# Changing a minibinder against a DeoR family regulator

The target is a DeoR family transcriptional regulator, the fatty acid and phospholipid biosynthesis regulator.

Target sequence: MKKKSKAQRQKELIDMLKTDPFYTDEELSSLFDVSIQTIRLDRMSLNIPELRERVKSIAETQSSKVKTLGVKEITGEIIDLSVGRLGISMLEVTQDMIYSKTNTLKDTYIFSLADSLAMAIIDAPKVIMRVANVKSFKLIEQQDRLIAKAEVYRNIDKKHYVKVVINNKAQEQIFRGKFIFEELD

Starting binder sequence: RRRRIIIDRESSDPEELLQFLAEVLQEVIVFYRRKGKRVSMKIVRETIDEGGKSRFRLTITVTVI

A model of the two together, with the target as the first chain:
């Protein structure tokens, strides 16, 4: 059905990745009705890095906007950031992050993913978490990809109120947190 | 019906409090979620300035439904 010349396919591929840089090779293969290897060859020809490298590049740019903490203190990678408003981060869950006895992701990764993103979106240089109200909806029991979305929903005096929702690869909500951060001198 | 567990830790060392939180998260969430229970937590960090040195108390209230 979607028989396109190599040149036309590559032009559309560039445009699609400019609009949404997070397409996987598998998703692109399905959309263009070509093999995954064809997509990989297209990317090589166009000097478009693999997804992991594209995510890292975006994360470096986004994390430079963060006022509250250093890059090494952020869990996962921030892929979209509007300081004072909202942020999105991603965490690739690998086998080494999963406890062997329970076969569950270490919950510290989930909390840190939420807490560091919530802190990262605050428009102030020094804050401390005062209150976190969290709910756990689903365990992570295998390798997965987590997407955290944070939003500042209230600012009063020196307090910042942030909501974070985390979804797994299947887009199921696994966690929700509401944080209150207080500015320090 | 509803079960509440309140635990706290006081320390001047923020790393000790983070480790305490990590232990509570892991032990409580996994245990109850595996039993099909819903788990929510309220985590409060209070500043305690006694003796001229900054100390913190981390209070974790776990609610299991």
């Amino acid at each position: 059905m979607k028989k396109k010349s190599k040149a036309q396919r590559q032009k559309e591929l560039i445009d699609m990745l400019k609009t949404d840089p997070f397409y996987t090779d598998e998703e692109l293969s399905s959309l263009f009705d070509v093999s995954i290897q064809t997509i990989r060859l297209d990317r090589m020809s166009l000097n478009i890095p693999e997804l992991r490298e594209r995510v890292k590049s975006i994360a470096e740019t986004q994390s430079s906007k963060v006022k509250t903490l250093g890059v090494k203190e952020i869990t996962g990678e921030i892929i979209d950031l509007s300081v004072g408003r909202l942020g999105i981060s991603m965490l690739e869950v690998t086998q080494d992050m999963i406890y062997s006895k329970t076969n569950t992701l270490k919950d510290t990764y989930i909390f840190s993913l939420a807490d560091s993103l919530a802190m990262a979106i605050i428009d102030a240089p020094k804050v401390i978490m005062r209150v976190a109200n969290v709910k756990s909806f689903k365990l992570i029991e295998q390798q997965d990809r987590l997407i955290a979305k944070a939003e500042v929903y209230r600012n009063i005096d020196k307090k910042h109120y942030v909501k974070v929702v985390i979804n797994n690869k299947a887009q199921e909500q696994i966690f929700r947190g509401k944080f209150i951060f207080e500015e320090l001198d | 019906r509803r079960r509440r567990i309140i635990i706290d830790r006081e320390s001047s060392d923020p790393e000790e409090l983070l480790q305490f939180l990590a232990e509570v998260l892991q032990e409580v969430i996994v245990f109850y979620r595996r039993k099909g229970k819903r788990v929510s937590m309220k985590i409060v960090r209070e500043t305690i300035d006694e003796g001229g040195k900054s100390r913190f108390r981390l209070t974790i209230t776990v609610t299991v439904i």

Every structure here is predicted, and every binding outcome is computed from those structures rather than measured.

1. The first mutant is M41→E, in the binder's second strand, where the methionine rests against target V134 and shares a backbone hydrogen bond with it. Computed binding goes down sharply, so the starting sequence remains the working design. The mutant cannot be placed reliably on the target, leaving its contacts unknown. A charged carboxylate probably suits this nonpolar spot poorly, since it would shed water with little in return.

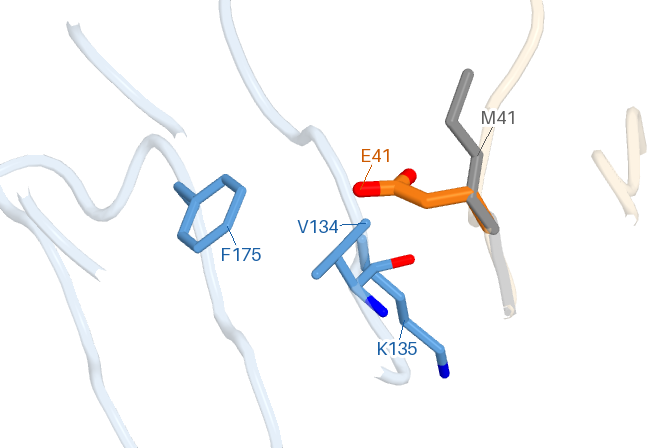
M41→E is overlaid on the starting pose, with the old side chain in gray, the new one in orange, and target V134, K135 and F175 in blue. The close-ups each come from a single predicted structure, whose polar contacts are dashed; a bond that most other predictions lack is treated as absent in the text.

2. A22→T + R34→A alters the binder's first helix. A22 grazes target T108, while R34 forms a salt bridge with target E141, hydrogen-bonds to the T102 backbone and leans on L139. The mutant comes out behind in the prediction and is dropped. T22 settles against T108, but A34 holds no lasting contact, and binder Q26 and I29 lose their links to target T104 and D107, respectively. Removing arginine's polar interactions is the likelier cost, though the two changes are not separated.

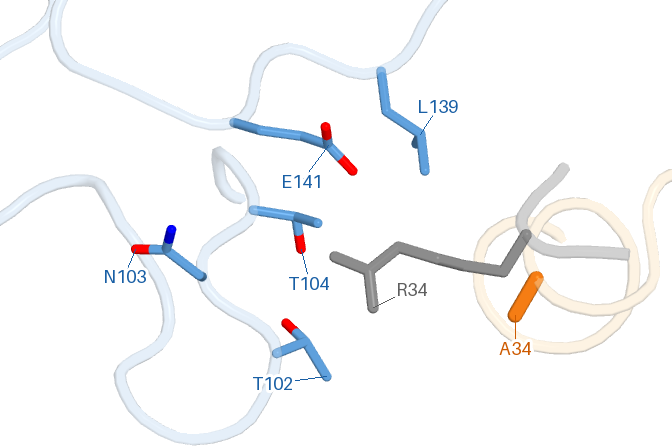
R34→A is shown with target T102, N103, T104, L139 and E141.

3. In Q26→T + S40→F, the outgoing glutamine lies against target Y99 and hydrogen-bonds to T104 and the D107 backbone, while the second-strand serine touches target K135. Predicted binding is weaker, and neither change is kept. T26 touches and hydrogen-bonds to Y99 but lacks glutamine's bonds, and F40 still meets K135. Threonine's shorter reach, phenylalanine's bulk or both could be responsible.

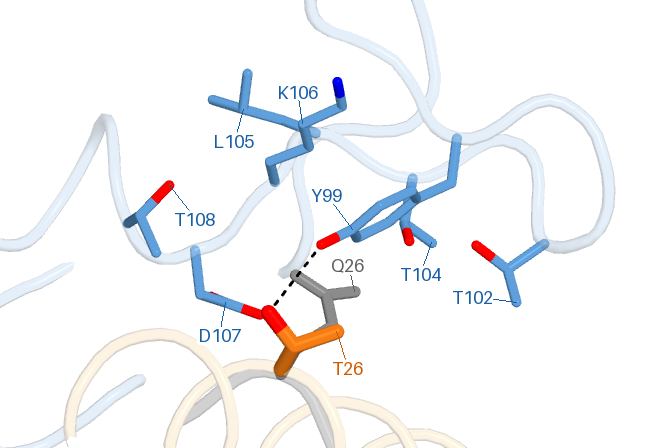
Q26→T appears among target Y99, T102, T104, L105, K106, D107 and T108.

4. A22→S adds a hydroxyl to the helix alanine that grazes target T108. Computed binding is about the same, and alanine stays. Serine also only brushes T108, which suggests that neither small side chain contributes much here.

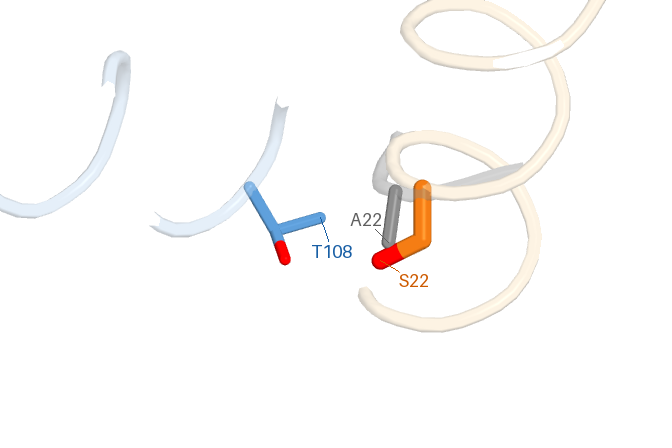
A22→S is shown beside target T108.

5. Next comes R33→Q + V39→Q. In the helix, R33 lies against target F137 and L139 and hydrogen-bonds to the F137 backbone; in the second strand, V39 pairs its backbone with that of target S136. The predicted effect is positive, and this mutant becomes the working design. Q33 keeps contact with L139, and Q39 hydrogen-bonds to the S136 backbone. Neutral amides may suit this exposed strand edge, but the contacts do not clearly explain the gain or assign it to either change.

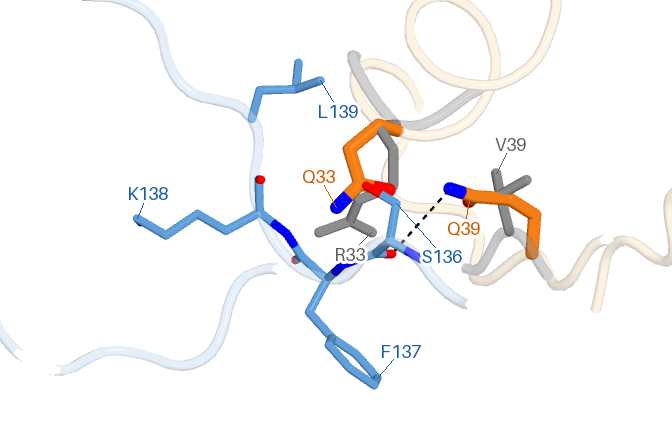
R33→Q + V39→Q is drawn with target S136, F137, K138 and L139.

6. R38→F replaces a binder loop arginine that has no stable contact with the target. Predicted binding is stronger, so the change is carried forward. F38 sits against target F137, as binder L25 and I29 now do, and L25 also reaches target T108. Meanwhile binder Q26 loses its bond to the target D107 backbone, and binder V30 and V44 part from target T104 and V131. A nonpolar cluster around the F137 ring plausibly outweighs those losses.

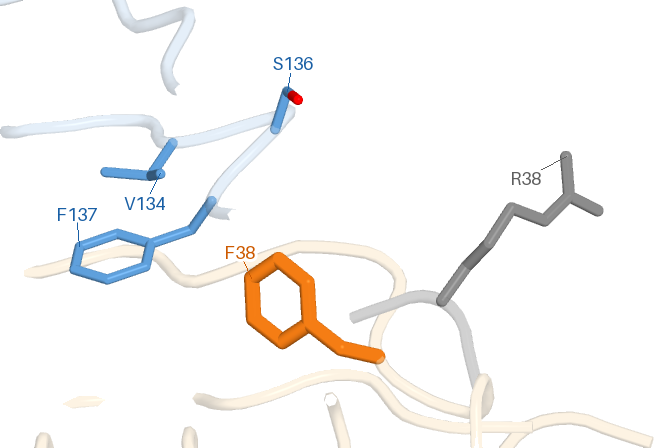
R38→F is shown near target V134, S136 and F137.

7. Q26→N + I29→G shortens two helix residues: Q26, which touches and hydrogen-bonds to target Y99, and I29, which rests on target F137. The prediction is essentially level, and the working design stands. N26 and G29 make only glancing contacts. Binder V28 and Q33 pick up F137, while binder L25 loses target D107 and F137, and binder V30 loses target L139. The gains may offset the losses.

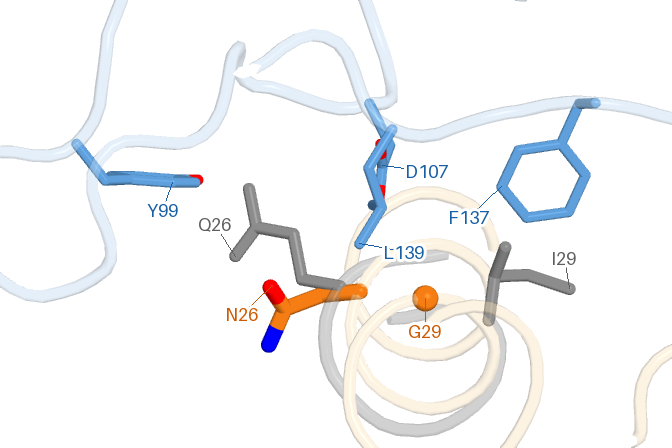
Q26→N + I29→G appears with target Y99, D107, F137 and L139.

8. I29→G + Q33→R again removes the isoleucine resting on target F137, and replaces a glutamine that bonds to the F137 backbone and touches target K138 and L139. Computed binding goes up, and both changes join the working design. G29 hardly meets the target, but R33 forms a salt bridge with target D107, keeps the backbone bond and lies against F137 and L139. Binder M41 also gains contact with F137. The original R33 lacked this bridge when I29 sat one helical turn away, so glycine may open a path to D107, although neither change is tested alone.

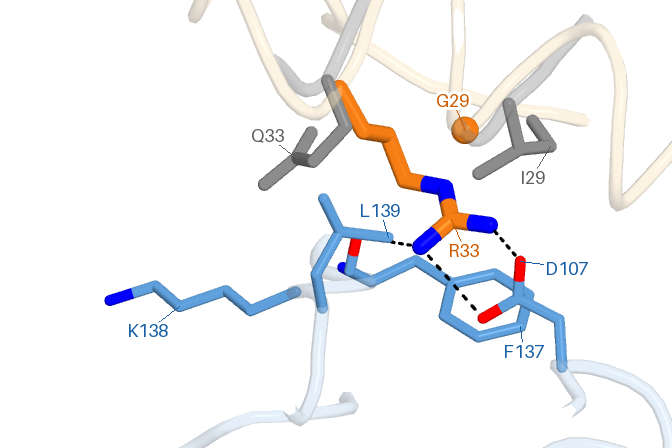
I29→G + Q33→R is shown with target D107, F137, K138 and L139.

9. S40→T adds a methyl group to the strand serine touching target K135. The predicted effect is strongly negative, and serine is retained. T40 still touches K135, but binder R33 loses its bond to the target F137 backbone, and binder L25 trades target D107 and F137 for F111. The branched side chain may shift how the binder sits, with consequences as far away as the helix.

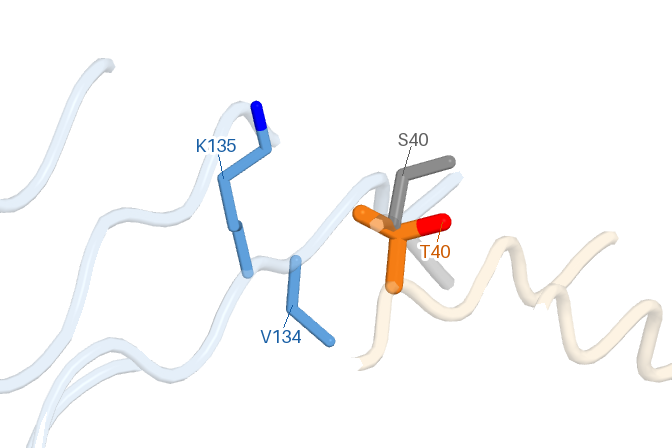
S40→T is drawn beside target V134 and K135.

10. M41→Y + V44→Y puts two aromatic rings on the second strand. M41 contacts target V134 and F137 and pairs with the V134 backbone, whereas V44 only skims target R130 and V131. This mutant comes out far behind in the prediction and is set aside. Y41 keeps methionine's contacts and Y44 rests on V131, yet binder L25 loses F137. A rigid ring at 41 may crowd the cluster around F137, though Y44 could share the blame.

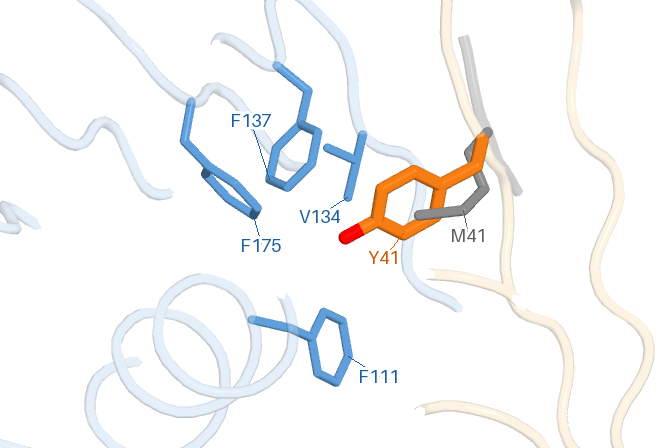
M41→Y is shown among target F111, V134, F137 and F175.

11. F38→M exchanges the loop ring lying on target F137 for a flexible nonpolar chain. The change is predicted to weaken binding greatly, so phenylalanine stays. M38 only brushes target S136 and F137. Being hydrophobic is apparently not enough here, and the ring's broad, flat shape probably matters.

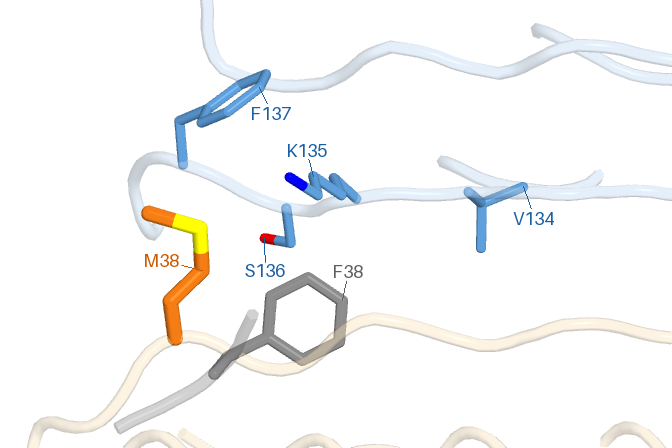
F38→M appears with target V134, K135, S136 and F137.

12. V30→E places an acid at a helix position that currently has no persistent target contact. Computed binding hardly moves, and valine remains. E30 hydrogen-bonds to target T104 and touches L139, while binder Q26 gains a hydrogen bond to target Y99. These bonds may do little more than replace bonds to water.

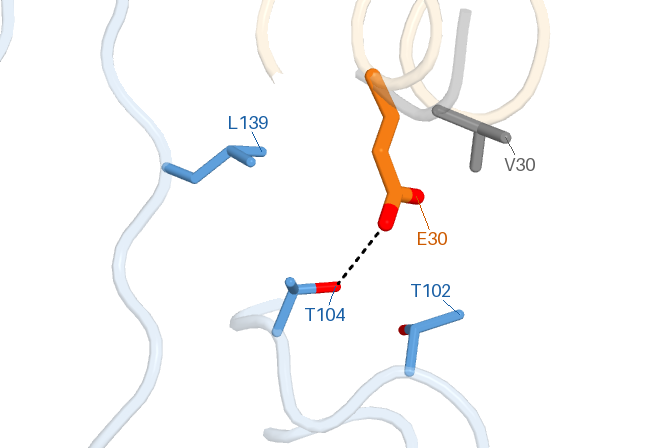
V30→E is shown with target T102, T104 and L139.

13. F38→Y adds a hydroxyl to the loop ring that lies on target F137. Predicted binding is much weaker, and the change is discarded. Y38 hydrogen-bonds to the target V134 backbone instead of resting on F137. Binder R33 engages target S136 and loses its F137 backbone bond, while binder L25 moves from target D107 and F137 to F111. Satisfying the hydroxyl seems to draw the ring away and disturb the surrounding cluster.

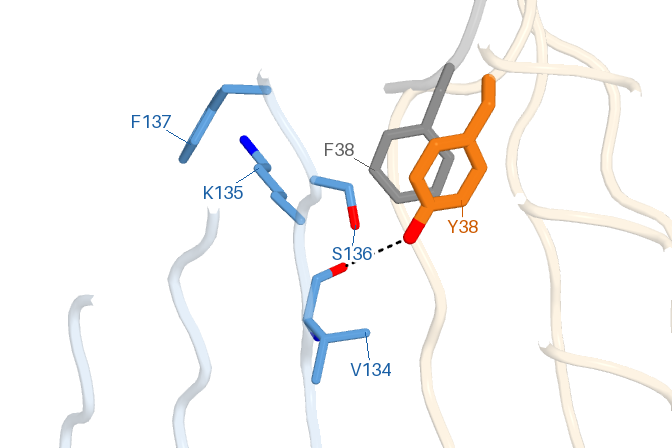
F38→Y is drawn with target V134, K135, S136 and F137.

14. A22→S returns on the current working design, where the alanine still skims target T108. The predicted effect is roughly neutral, and alanine is kept. Serine makes the same faint contact, consistent with a position at the margin of the interface.

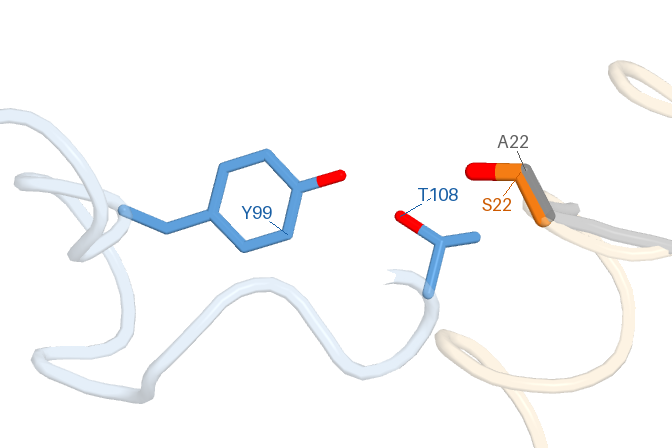
A22→S appears near target Y99 and T108.

15. R33→K swaps the helix arginine that forms a salt bridge with target D107, bonds to the F137 backbone and lies against F137 and L139. The mutant comes out ahead in the prediction and becomes the working design. K33 preserves all these interactions, while binder R34 loses target L139 and binder M41 loses its packing against target V134 and F137. Lysine's smaller charged tip may fit more easily, but the contacts do not explain the gain.

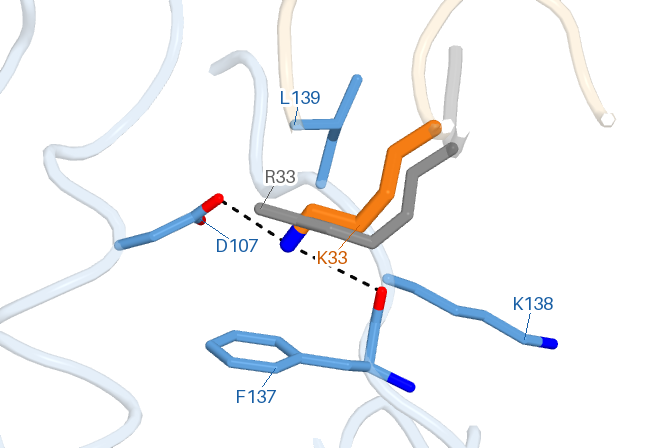
R33→K is shown with target D107, F137, K138 and L139.

The best design overall carries I29→G + R33→K + R38→F + V39→Q. Its predicted binding is far stronger than that of the starting binder, and its interface is modelled with confidence.

Final binder sequence: RRRRIIIDRESSDPEELLQFLAEVLQEVGVFYKRKGKFQSMKIVRETIDEGGKSRFRLTITVTVI

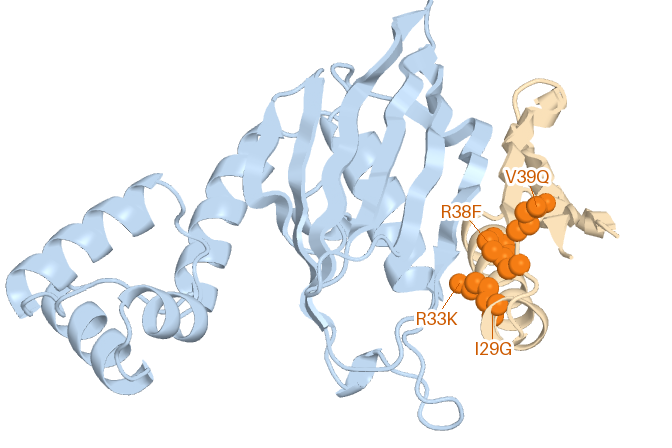
The whole final complex shows the target in pale blue and the binder in pale orange, with side chains that differ from the start as orange spheres.

For this target, the predictions favor nonpolar packing around target F137, supplied by binder L25 and a phenylalanine at 38. They also favor a positive side chain at binder position 33 that reaches target D107 and the F137 backbone. Lysine does better there than arginine, and the salt bridge appears with glycine at 29. Binder R34, paired with target E141, seems worth keeping, while the separate value of binder Q39 is unknown.

Along the binder's second strand, the modelled backbones of M41, I43 and R45 pair with target V134, A132 and R130. Binder L21 and I43 cover target F111, and binder F56 covers target I128, though these nonpolar side chains are never varied. Among the residues tried, the predictions prefer a small serine at 40 and a flexible, nonpolar methionine at 41.

The predictions disfavor glutamate at 41, threonine at 40, methionine or tyrosine at 38, and paired tyrosines at 41 and 44. Serine at 22 or glutamate at 30 brings no computed benefit, and a new hydrogen bond appears to be a poor trade when it displaces the packing around target F137.